# A minibinder against dihydrofolate reductase

## The starting design and its site

The starting design was a helical minibinder of 71 residues, directed at the folate-reducing enzyme dihydrofolate reductase.

Target sequence: MKLALIVAASKNEVIGVNGEIPWHIPEDFKWFKEKTLGHPVIMGRKTWESIGRPLPGRLNIVVSSTMTRGHENIIVVPTLQAGIKLAEEQGAEKAFVIGGERMYHEARPWVNDIYLTQVDTLVEYTAGADVAKFPIRHQFPPVHWRLQSGVKGVTQAERNPGLGYELQHWVRR

Starting binder: MTDEEAMKIVEKYAGPMIRNILRKTGLKLTPEVEERLFKLLKQMLGDEYKKYTDEQIREMVRIARRIIAKE

Structure prediction before any mutation:
Amino acid sequence: MKLALIVAASKNEVIGVNGEIPWHIPEDFKWFKEKTLGHPVIMGRKTWESIGRPLPGRLNIVVSSTMTRGHENIIVVPTLQAGIKLAEEQGAEKAFVIGGERMYHEARPWVNDIYLTQVDTLVEYTAGADVAKFPIRHQFPPVHWRLQSGVKGVTQAERNPGLGYELQHWVRR
Amino acid sequence: MTDEEAMKIVEKYAGPMIRNILRKTGLKLTPEVEERLFKLLKQMLGDEYKKYTDEQIREMVRIARRIIAKE
């Protein structure tokens, strides 16, 4: 089974502020759905709580050692490794880690593919904010990762007029 | 429900995983494999499963296996 990360990050490597995504890019939601639909998705508890319901058309796996059962259509596992094993046992040829920060970090030894939406903005936040990051250059160095494709766009969303983005697919060298 | 309608639902929600399981089982739909595919499809439907009875979901699995076997 192959493991992928799928993530949208700002130029300053921010993926979330106070449990929320600090932009609105419908094209990224479409990309996310297109890549993940029909596959397992593996997430941490905070990401599950942010989504609030199971993603339809995906096998929803939540990693938590302490979580009590929160929804009938998710599977809770104690570790990322148990989630990867479960996805493989369920017949997946590919699974996606969809967040948060800790899950992306823990997944590094097993990742084959990275689907990165590079959001063309710098996200500002207060010193007390709960900030999640995806440190691309440090965790996924170009010596080990090759950009296979990139598609640039500008979102048509009214909330972020003129916001640029690039849908990137990185593969392990 | 028509074969076409059932196959569209299966492909939309669980196509890659159902195809892989059926491939690994030699396209055999034993009672054990049918139960496994039923539970998987029901899980992957999410809240949409409420639109269908359990028997309708099982029938979707049988239809999908039949169609995939002819490919």
């Amino acid at each position: 089974m192959k493991l992928a990360l799928i993530v949208a990050a700002s130029k300053n490597e921010v993926i979330g502020v106070n449990g929320e995504i600090p932009w609105h890019i419908p094209e990224d939601f479409k990309w996310f759905k297109e890549k993940t639909l029909g596959h397992p998705v593996i997430m941490g508890r905070k990401t599950w709580e942010s989504i609030g319901r199971p993603l339809p058309g995906r096998l929803n796996i939540v990693v938590s050692s302490t979580m009590t059962r929160g929804h009938e259509n998710i599977i809770v596992v104690p570790t990322l490794q148990a989630g990867i094993k479960l996805a493989e046992e369920q017949g997946a040829e590919k699974a996606f880690v969809i967040g948060g920060e800790r899950m992306y970090h823990e997944a590094r030894p097993w990742v084959n593919d990275i689907y990165l939406t590079q959001v063309d903005t710098l996200v500002e936040y207060t010193a007390g904010a709960d900030v999640a990051k995806f440190p691309i250059r440090h965790q996924f160095p170009p010596v080990h990762w090759r950009l296979q494709s990139g598609v640039k766009g500008v979102t048509q969303a009214e909330r972020n007029p003129g916001l640029g983005y690039e849908l990137q697919h990185w593969v392990r060298r | 429900m028509t074969d076409e309608e059932a196959m569209k639902i299966v492909e939309k929600y669980a196509g890659p995983m159902i195809r892989n399981i059926l491939r690994k089982t030699g396209l055999k739909l034993t009672p054990e494999v049918e139960e496994r595919l039923f539970k998987l499809l029901k899980q992957m439907l999410g809240d949409e499963y409420k639109k269908y009875t359990d028997e309708q979901i099982r029938e979707m699995v049988r239809i999908a296996r039949r169609i995939i076997a002819k490919e």

All structures and effects on binding described here were computed rather than measured.

Binder helix 2 lay across the target's G38–P40 and Q90–E93 stretches, with M17 resting against target H39, P40, Q90 and A92. On helix 3, binder R36 reached target E89, Q43 met target L59 and N73, and M44 lay against target G38, R58 and L59. At the edges, binder Y13 touched the target's P56–G57 loop and binder Y49 met target E72. Each variant was built on, and compared with, the best design so far, called the parent.

## Helices 2 and 3

R36->Q left the binder a weaker one in prediction. The arginine, on helix 3, had hydrogen-bonded to the backbone of target E89, at the end of a target helix. The variant could not be placed reliably, so the contacts offered no explanation, and the starting design remained the parent.

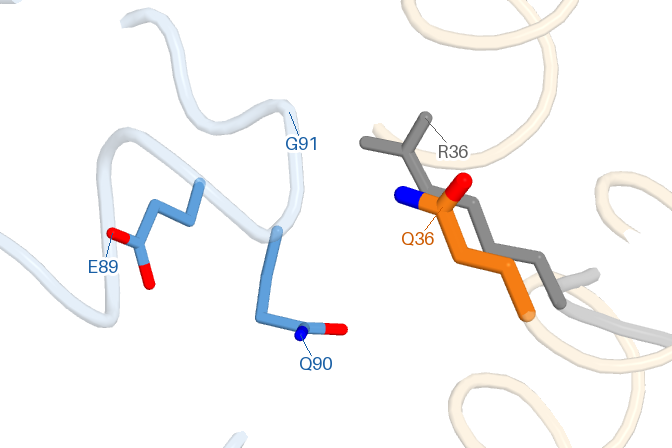
R36->Q beside target E89, Q90 and G91, with the old side chain gray, the new one orange and target residues blue, as in all the close-ups. Only one of the repeated predictions is pictured each time, with dashes for its possible hydrogen bonds; the text goes by what most predictions agree on, which may be fewer bonds.

Incorporating M17->Q/Q43->E sharply reduced predicted affinity, and no dependable complex emerged. One swap put a polar amide where methionine had lain against target P40 and A92, and the other brought a negative charge near target L59 and E72. Either could have been costly, and neither was kept.

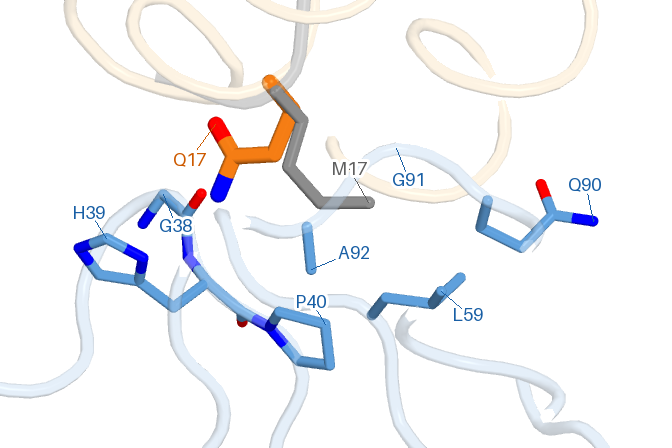
M17->Q near target P40, Q90 and A92, with the variant laid onto the parent's pose.

For P16->M, the computed verdict was beneficial. The proline had touched target G38 and H39, whereas methionine reached H39 and E93. Helix 2 also traded contacts: binder N20 gained a hydrogen bond to target E93 and binder I21 met target Q90, while binder R23 lost its salt bridge to E93. Replacing a rigid proline may have let the helix settle differently. This variant became the parent.

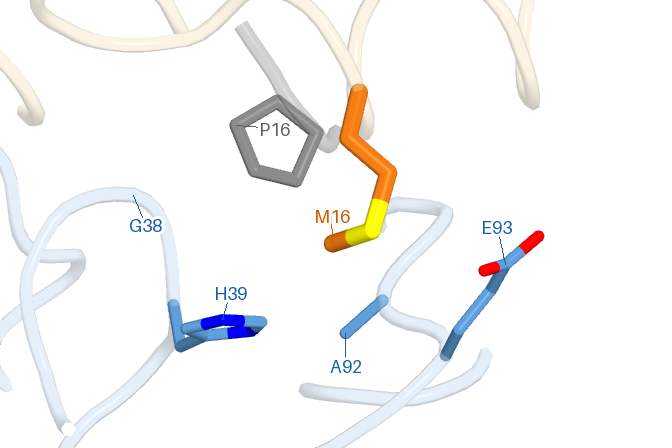
P16->M beside target G38, H39, A92 and E93.

Q43->L, when placed in the parent, left modelled binding about where it was. Leucine kept the glutamine's contacts with the target's strand residues L59 and I75 and added N73, but binder K42 lost a salt bridge to target E72 and binder G46 a backbone hydrogen bond to target N73. The nonpolar packing may have offset those losses. Q43 stayed.

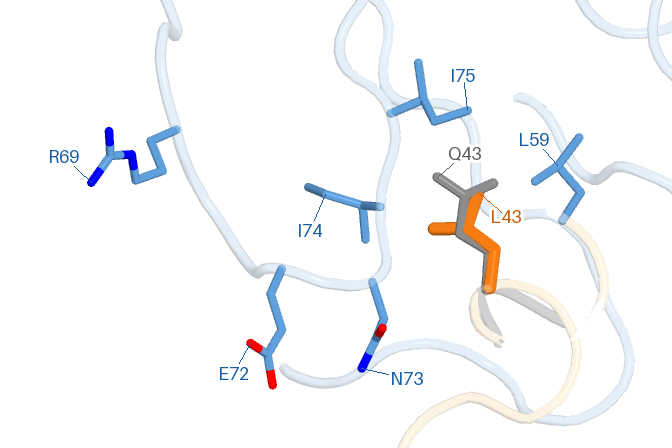
Q43->L among target L59, E72, N73 and I75.

When it came to L27->N/R36->Q, predicted binding got better, and both swaps were carried forward. Binder position 27, in a loop, had no lasting target contact before or after, and Q36 made the same hydrogen bond to the target E89 backbone as arginine had. The contacts did not explain the gain. R36->Q alone had fared worse in the starting design, but the parent now also carried M16, so the credit could not be given to N27 alone.

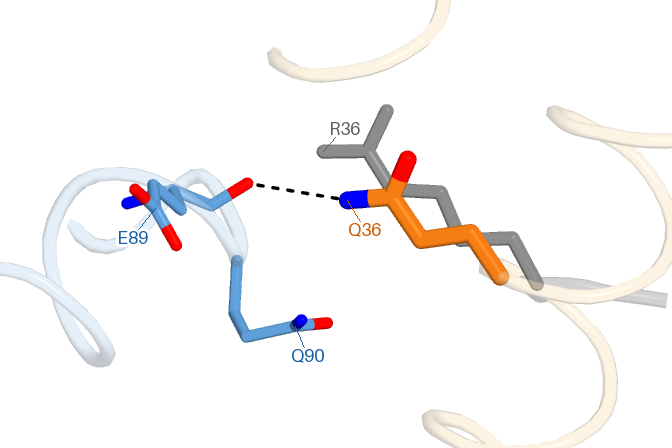
R36->Q beside target E89 and Q90.

## The target's G57–L59 segment and its neighbours

Y13->L made for a stronger predicted binder and passed into the parent. The tyrosine on helix 1 had rested on target G57, while leucine only grazed G38 and G57. Less contact was better here, perhaps because a smaller side chain let the neighbouring helices sit more comfortably against those target loops.

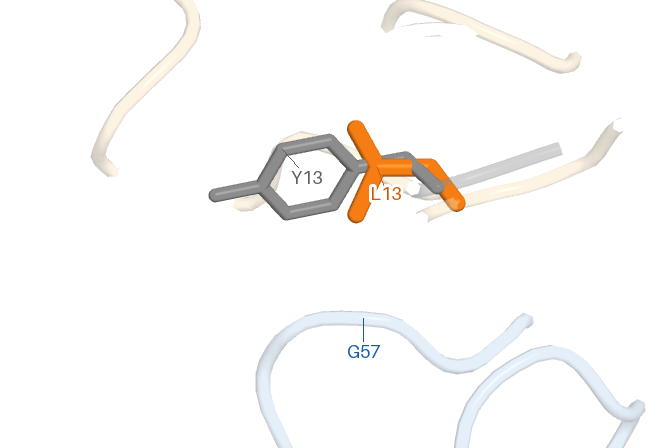
Y13->L next to target G57.

Introducing M44->D cut computed affinity steeply, leaving no trustworthy pose, and was dropped. The methionine had lain against target G38, G57, R58 and L59, with its backbone hydrogen-bonded to that of G57. Aspartate is short, charged and costly to strip of water, so it was probably a poor substitute on this surface, even with target R58 nearby.

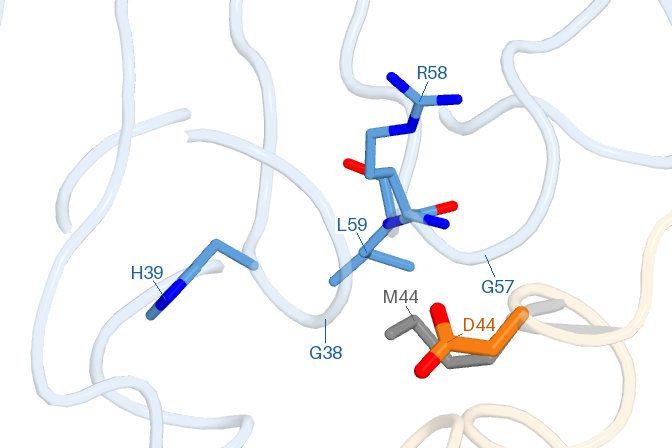
M44->D near target G57, R58 and L59, with the variant laid onto the parent's pose.

The Q36->Y variant was predicted to be strongly detrimental and was set aside. Glutamine had hydrogen-bonded to the target E89 backbone, and with tyrosine the binder's position became uncertain. The large, rigid ring may have been hard to fit against the end of the target helix.

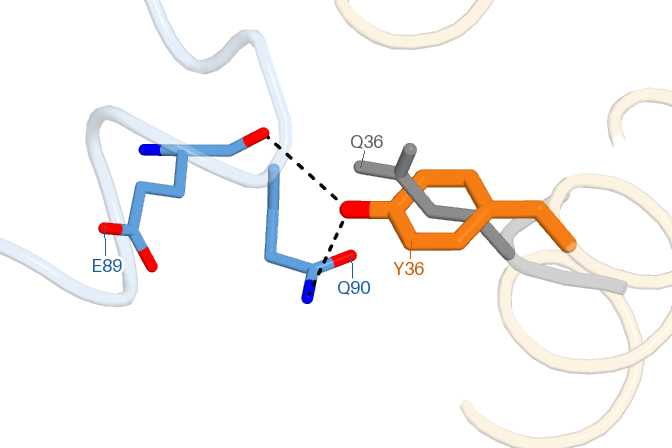
Q36->Y beside target E89 and Q90.

Placed in the parent, Q43->T/M44->T shifted modelled binding very unfavorably. T43 still touched target N73 but lost L59 and the hydrogen bond to the E72 backbone. T44 kept the backbone bond to target G57 and contact with R58 and L59, but no longer packed against G38 or G57. Threonine is short and a poor helix former, so reach and helix stability may both have suffered. The backbone bond did not rescue the pair, which was discarded.

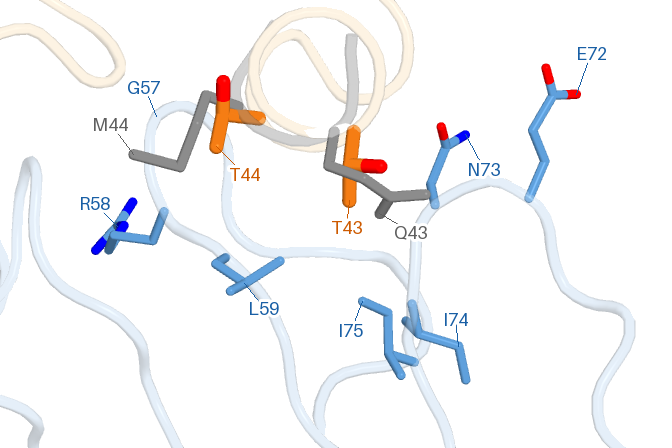
Q43->T/M44->T against target G57–L59 and E72–I75.

## Helix 2 and the loop after helix 3

As for M17->E, predicted binding got much worse, with no reliable placement, and M17 was retained. The methionine had nestled among target P40, Q90, G91 and A92. This lone swap showed that position 17 mattered in its own right, most likely because a carboxylate could not replace nonpolar packing against proline and alanine.

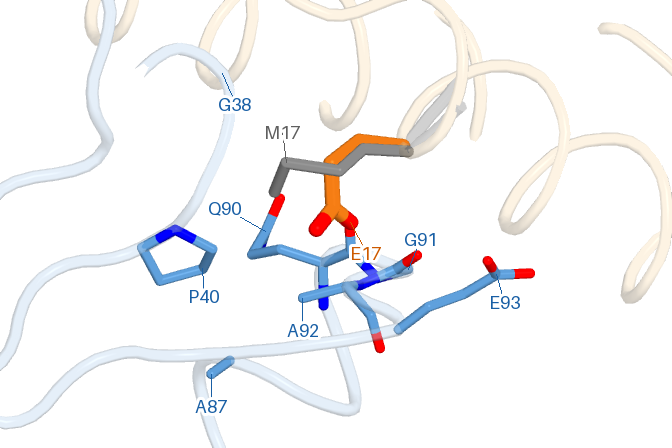
M17->E near target P40 and Q90–A92, with the variant laid onto the parent's pose.

M16->N left the binder about equally good in prediction and was not adopted. Methionine had rested against target E93, whereas asparagine only brushed G91 and E93. The methionine's packing therefore seemed dispensable, which suggested that its earlier benefit owed more to the removal of proline.

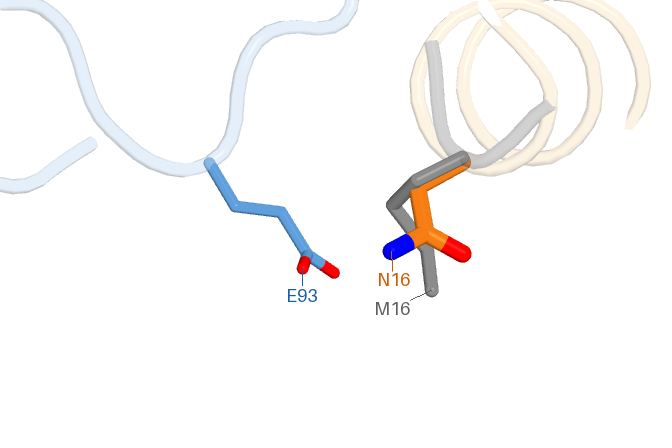
M16->N beside target E93.

Incorporating G46->S reduced expected affinity, so the glycine stayed. In the loop after binder helix 3, it had made only glancing contact with target N73, and serine added equally faint contacts with P54 and P56. Glycine can adopt backbone angles that strain other residues, and this turn may have needed them.

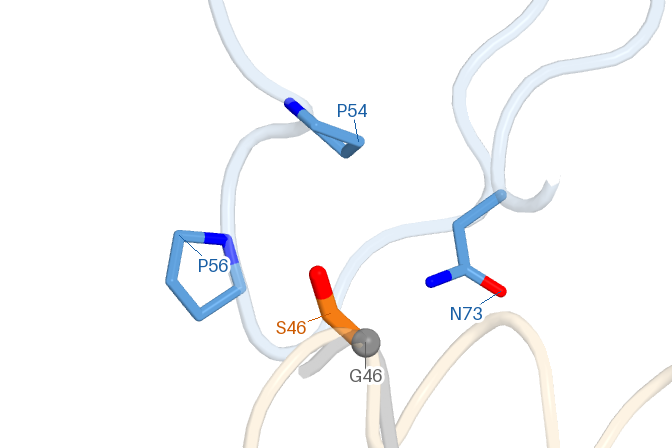
G46->S near target P54, P56 and N73.

The predicted verdict on M17->E/K24->E was strongly detrimental, and the pair was rejected without a credible pose. Besides repeating the swap at 17, it replaced a helix 2 lysine that had hydrogen-bonded to the backbone of target E88. Glutamate could not donate that bond and would face the acidic E88 and E89. However, M17->E had already been very damaging alone, so the cost at 24 remained unknown.

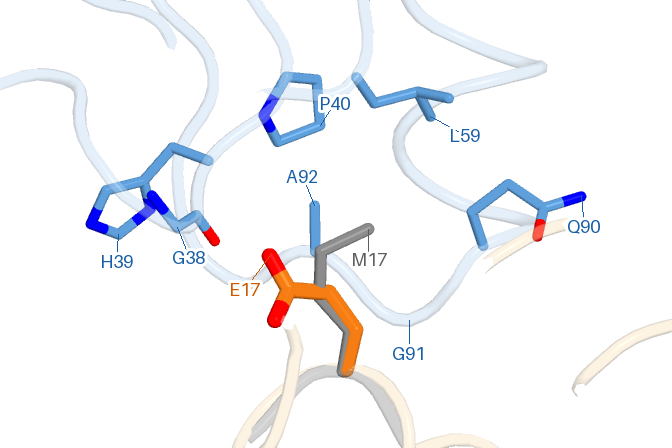
M17->E near target P40, L59 and Q90–A92, with the variant laid onto the parent's pose.

## From helix 3 to helix 4

Q36->R/L40->M, added to the parent, moved computed binding sharply for the worse and was not kept. R36 preserved the hydrogen bond to the target E89 backbone, but M40 gave up leucine's packing on target L59 and only skimmed Q90. Binder K24, Q43 and Y49 also lost contacts with target E88, N73 and E72, respectively. Since earlier parents had carried R36, position 40 was the likelier cause, though it was never changed alone.

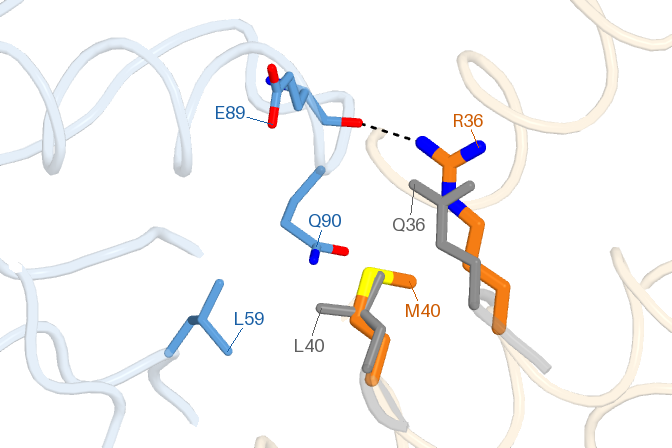
Q36->R/L40->M beside target L59, E89 and Q90.

With G46->N, predicted binding got worse, and the parent was unchanged. Where glycine had hardly met target N73, asparagine lay against target P54 and P56 and hydrogen-bonded to the P54 backbone. As with serine, added contact did not pay, consistent with a turn that needed glycine's flexibility or small size.

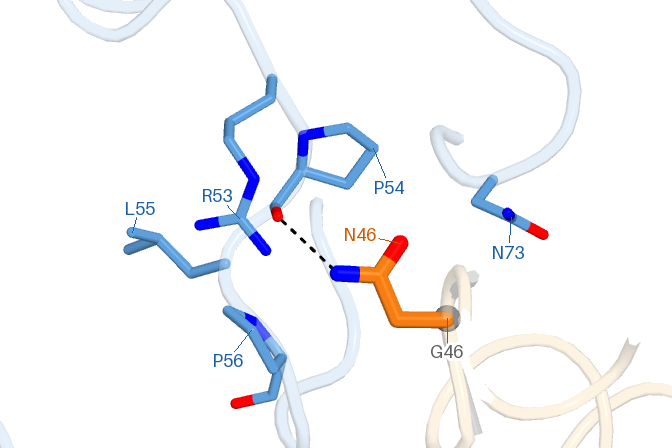
G46->N against target R53–P56 and N73.

K24->A/M44->L left a far weaker predicted binder with no well-defined pose, and was dropped. Alanine could not make the lysine's bond to target E88, and branched leucine may have fitted the target's G38 and G57–L59 surface less well than flexible methionine. The two effects could not be separated, so this was only a hint that position 44 needed more than hydrophobicity.

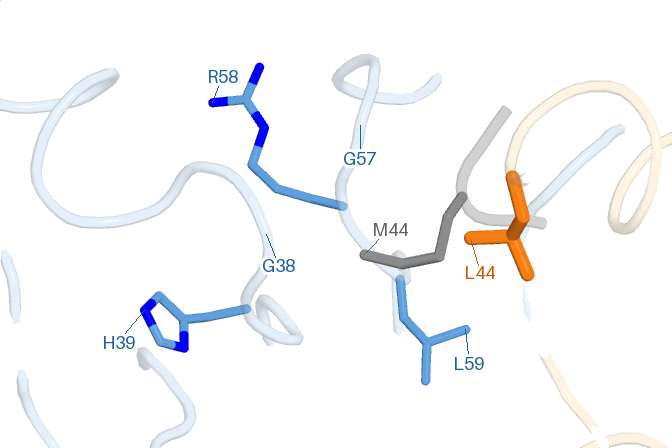
M44->L near target G38 and G57–L59, with the variant laid onto the parent's pose.

Incorporating Q36->H/Y49->A did not appreciably alter modelled affinity, and the parent stood. H36 hydrogen-bonded to target Q90 in place of the E89 backbone. On helix 4, A49 lost the tyrosine's hydrogen bond to target E72 and its packing on E72 and N73, and binder K24 lost its bond to target E88. Either these contacts were worth little or the swaps offset each other.

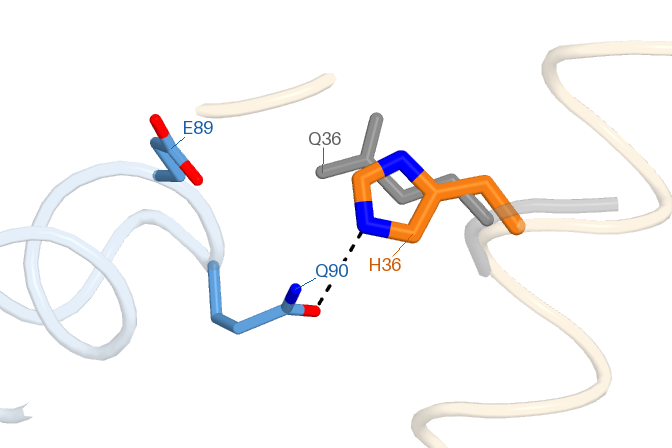
Q36->H beside target E89 and Q90.

For M16->Q/Y49->S, the computed verdict was beneficial, and the variant became the parent. Q16 kept the methionine's contact with target E93 and added a hydrogen bond, as suits an amide facing a carboxylate. S49, like alanine before it, had no persistent target contact. The new bond was a plausible source of the gain, but neither swap was tried alone.

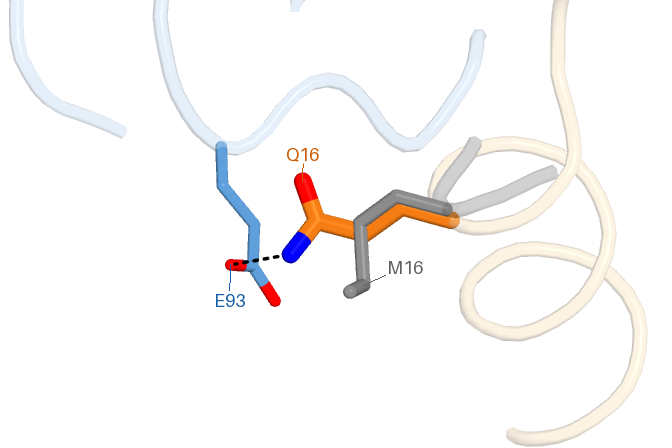
M16->Q beside target E93.

## The whole interface

The best design overall carried Y13->L/P16->Q/L27->N/R36->Q/Y49->S. It was predicted to bind far better than the starting design, and its interface was modelled with confidence.

Final binder: MTDEEAMKIVEKLAGQMIRNILRKTGNKLTPEVEEQLFKLLKQMLGDESKKYTDEQIREMVRIARRIIAKE

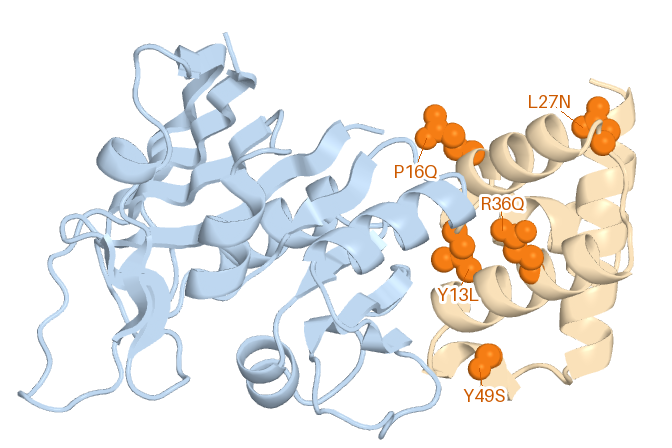
The final complex, with the target pale blue, the binder pale orange and side chains that differ from the start shown as orange spheres.

## What this target wants

The predictions favored two methionines at the heart of the interface: binder M17 against target P40 and Q90–A92, and binder M44 against target G38, R58 and L59, with a backbone bond to G57. Binder I21 on target Q90 and binder L40 on target L59 extended this nonpolar packing, although neither was tested alone.

Around that core, they favored side chains able to donate hydrogen bonds to the target's acidic edge and backbone. Binder Q16 and N20 met target E93, while binder N20, K24 and Q36 bonded to the backbone of target G91, E88 and E89, respectively. Binder position 43, beside target L59 and N73, accepted glutamine or leucine. At the rim, leucine was preferred to tyrosine at binder position 13, and the tyrosine at 49 appeared expendable.

The predictions argued most strongly against acidic residues at binder positions 17 and 44, tyrosine at 36 and paired threonines at 43 and 44. They also favored avoiding proline at 16 and keeping glycine at 46, even where a replacement touched more of the target.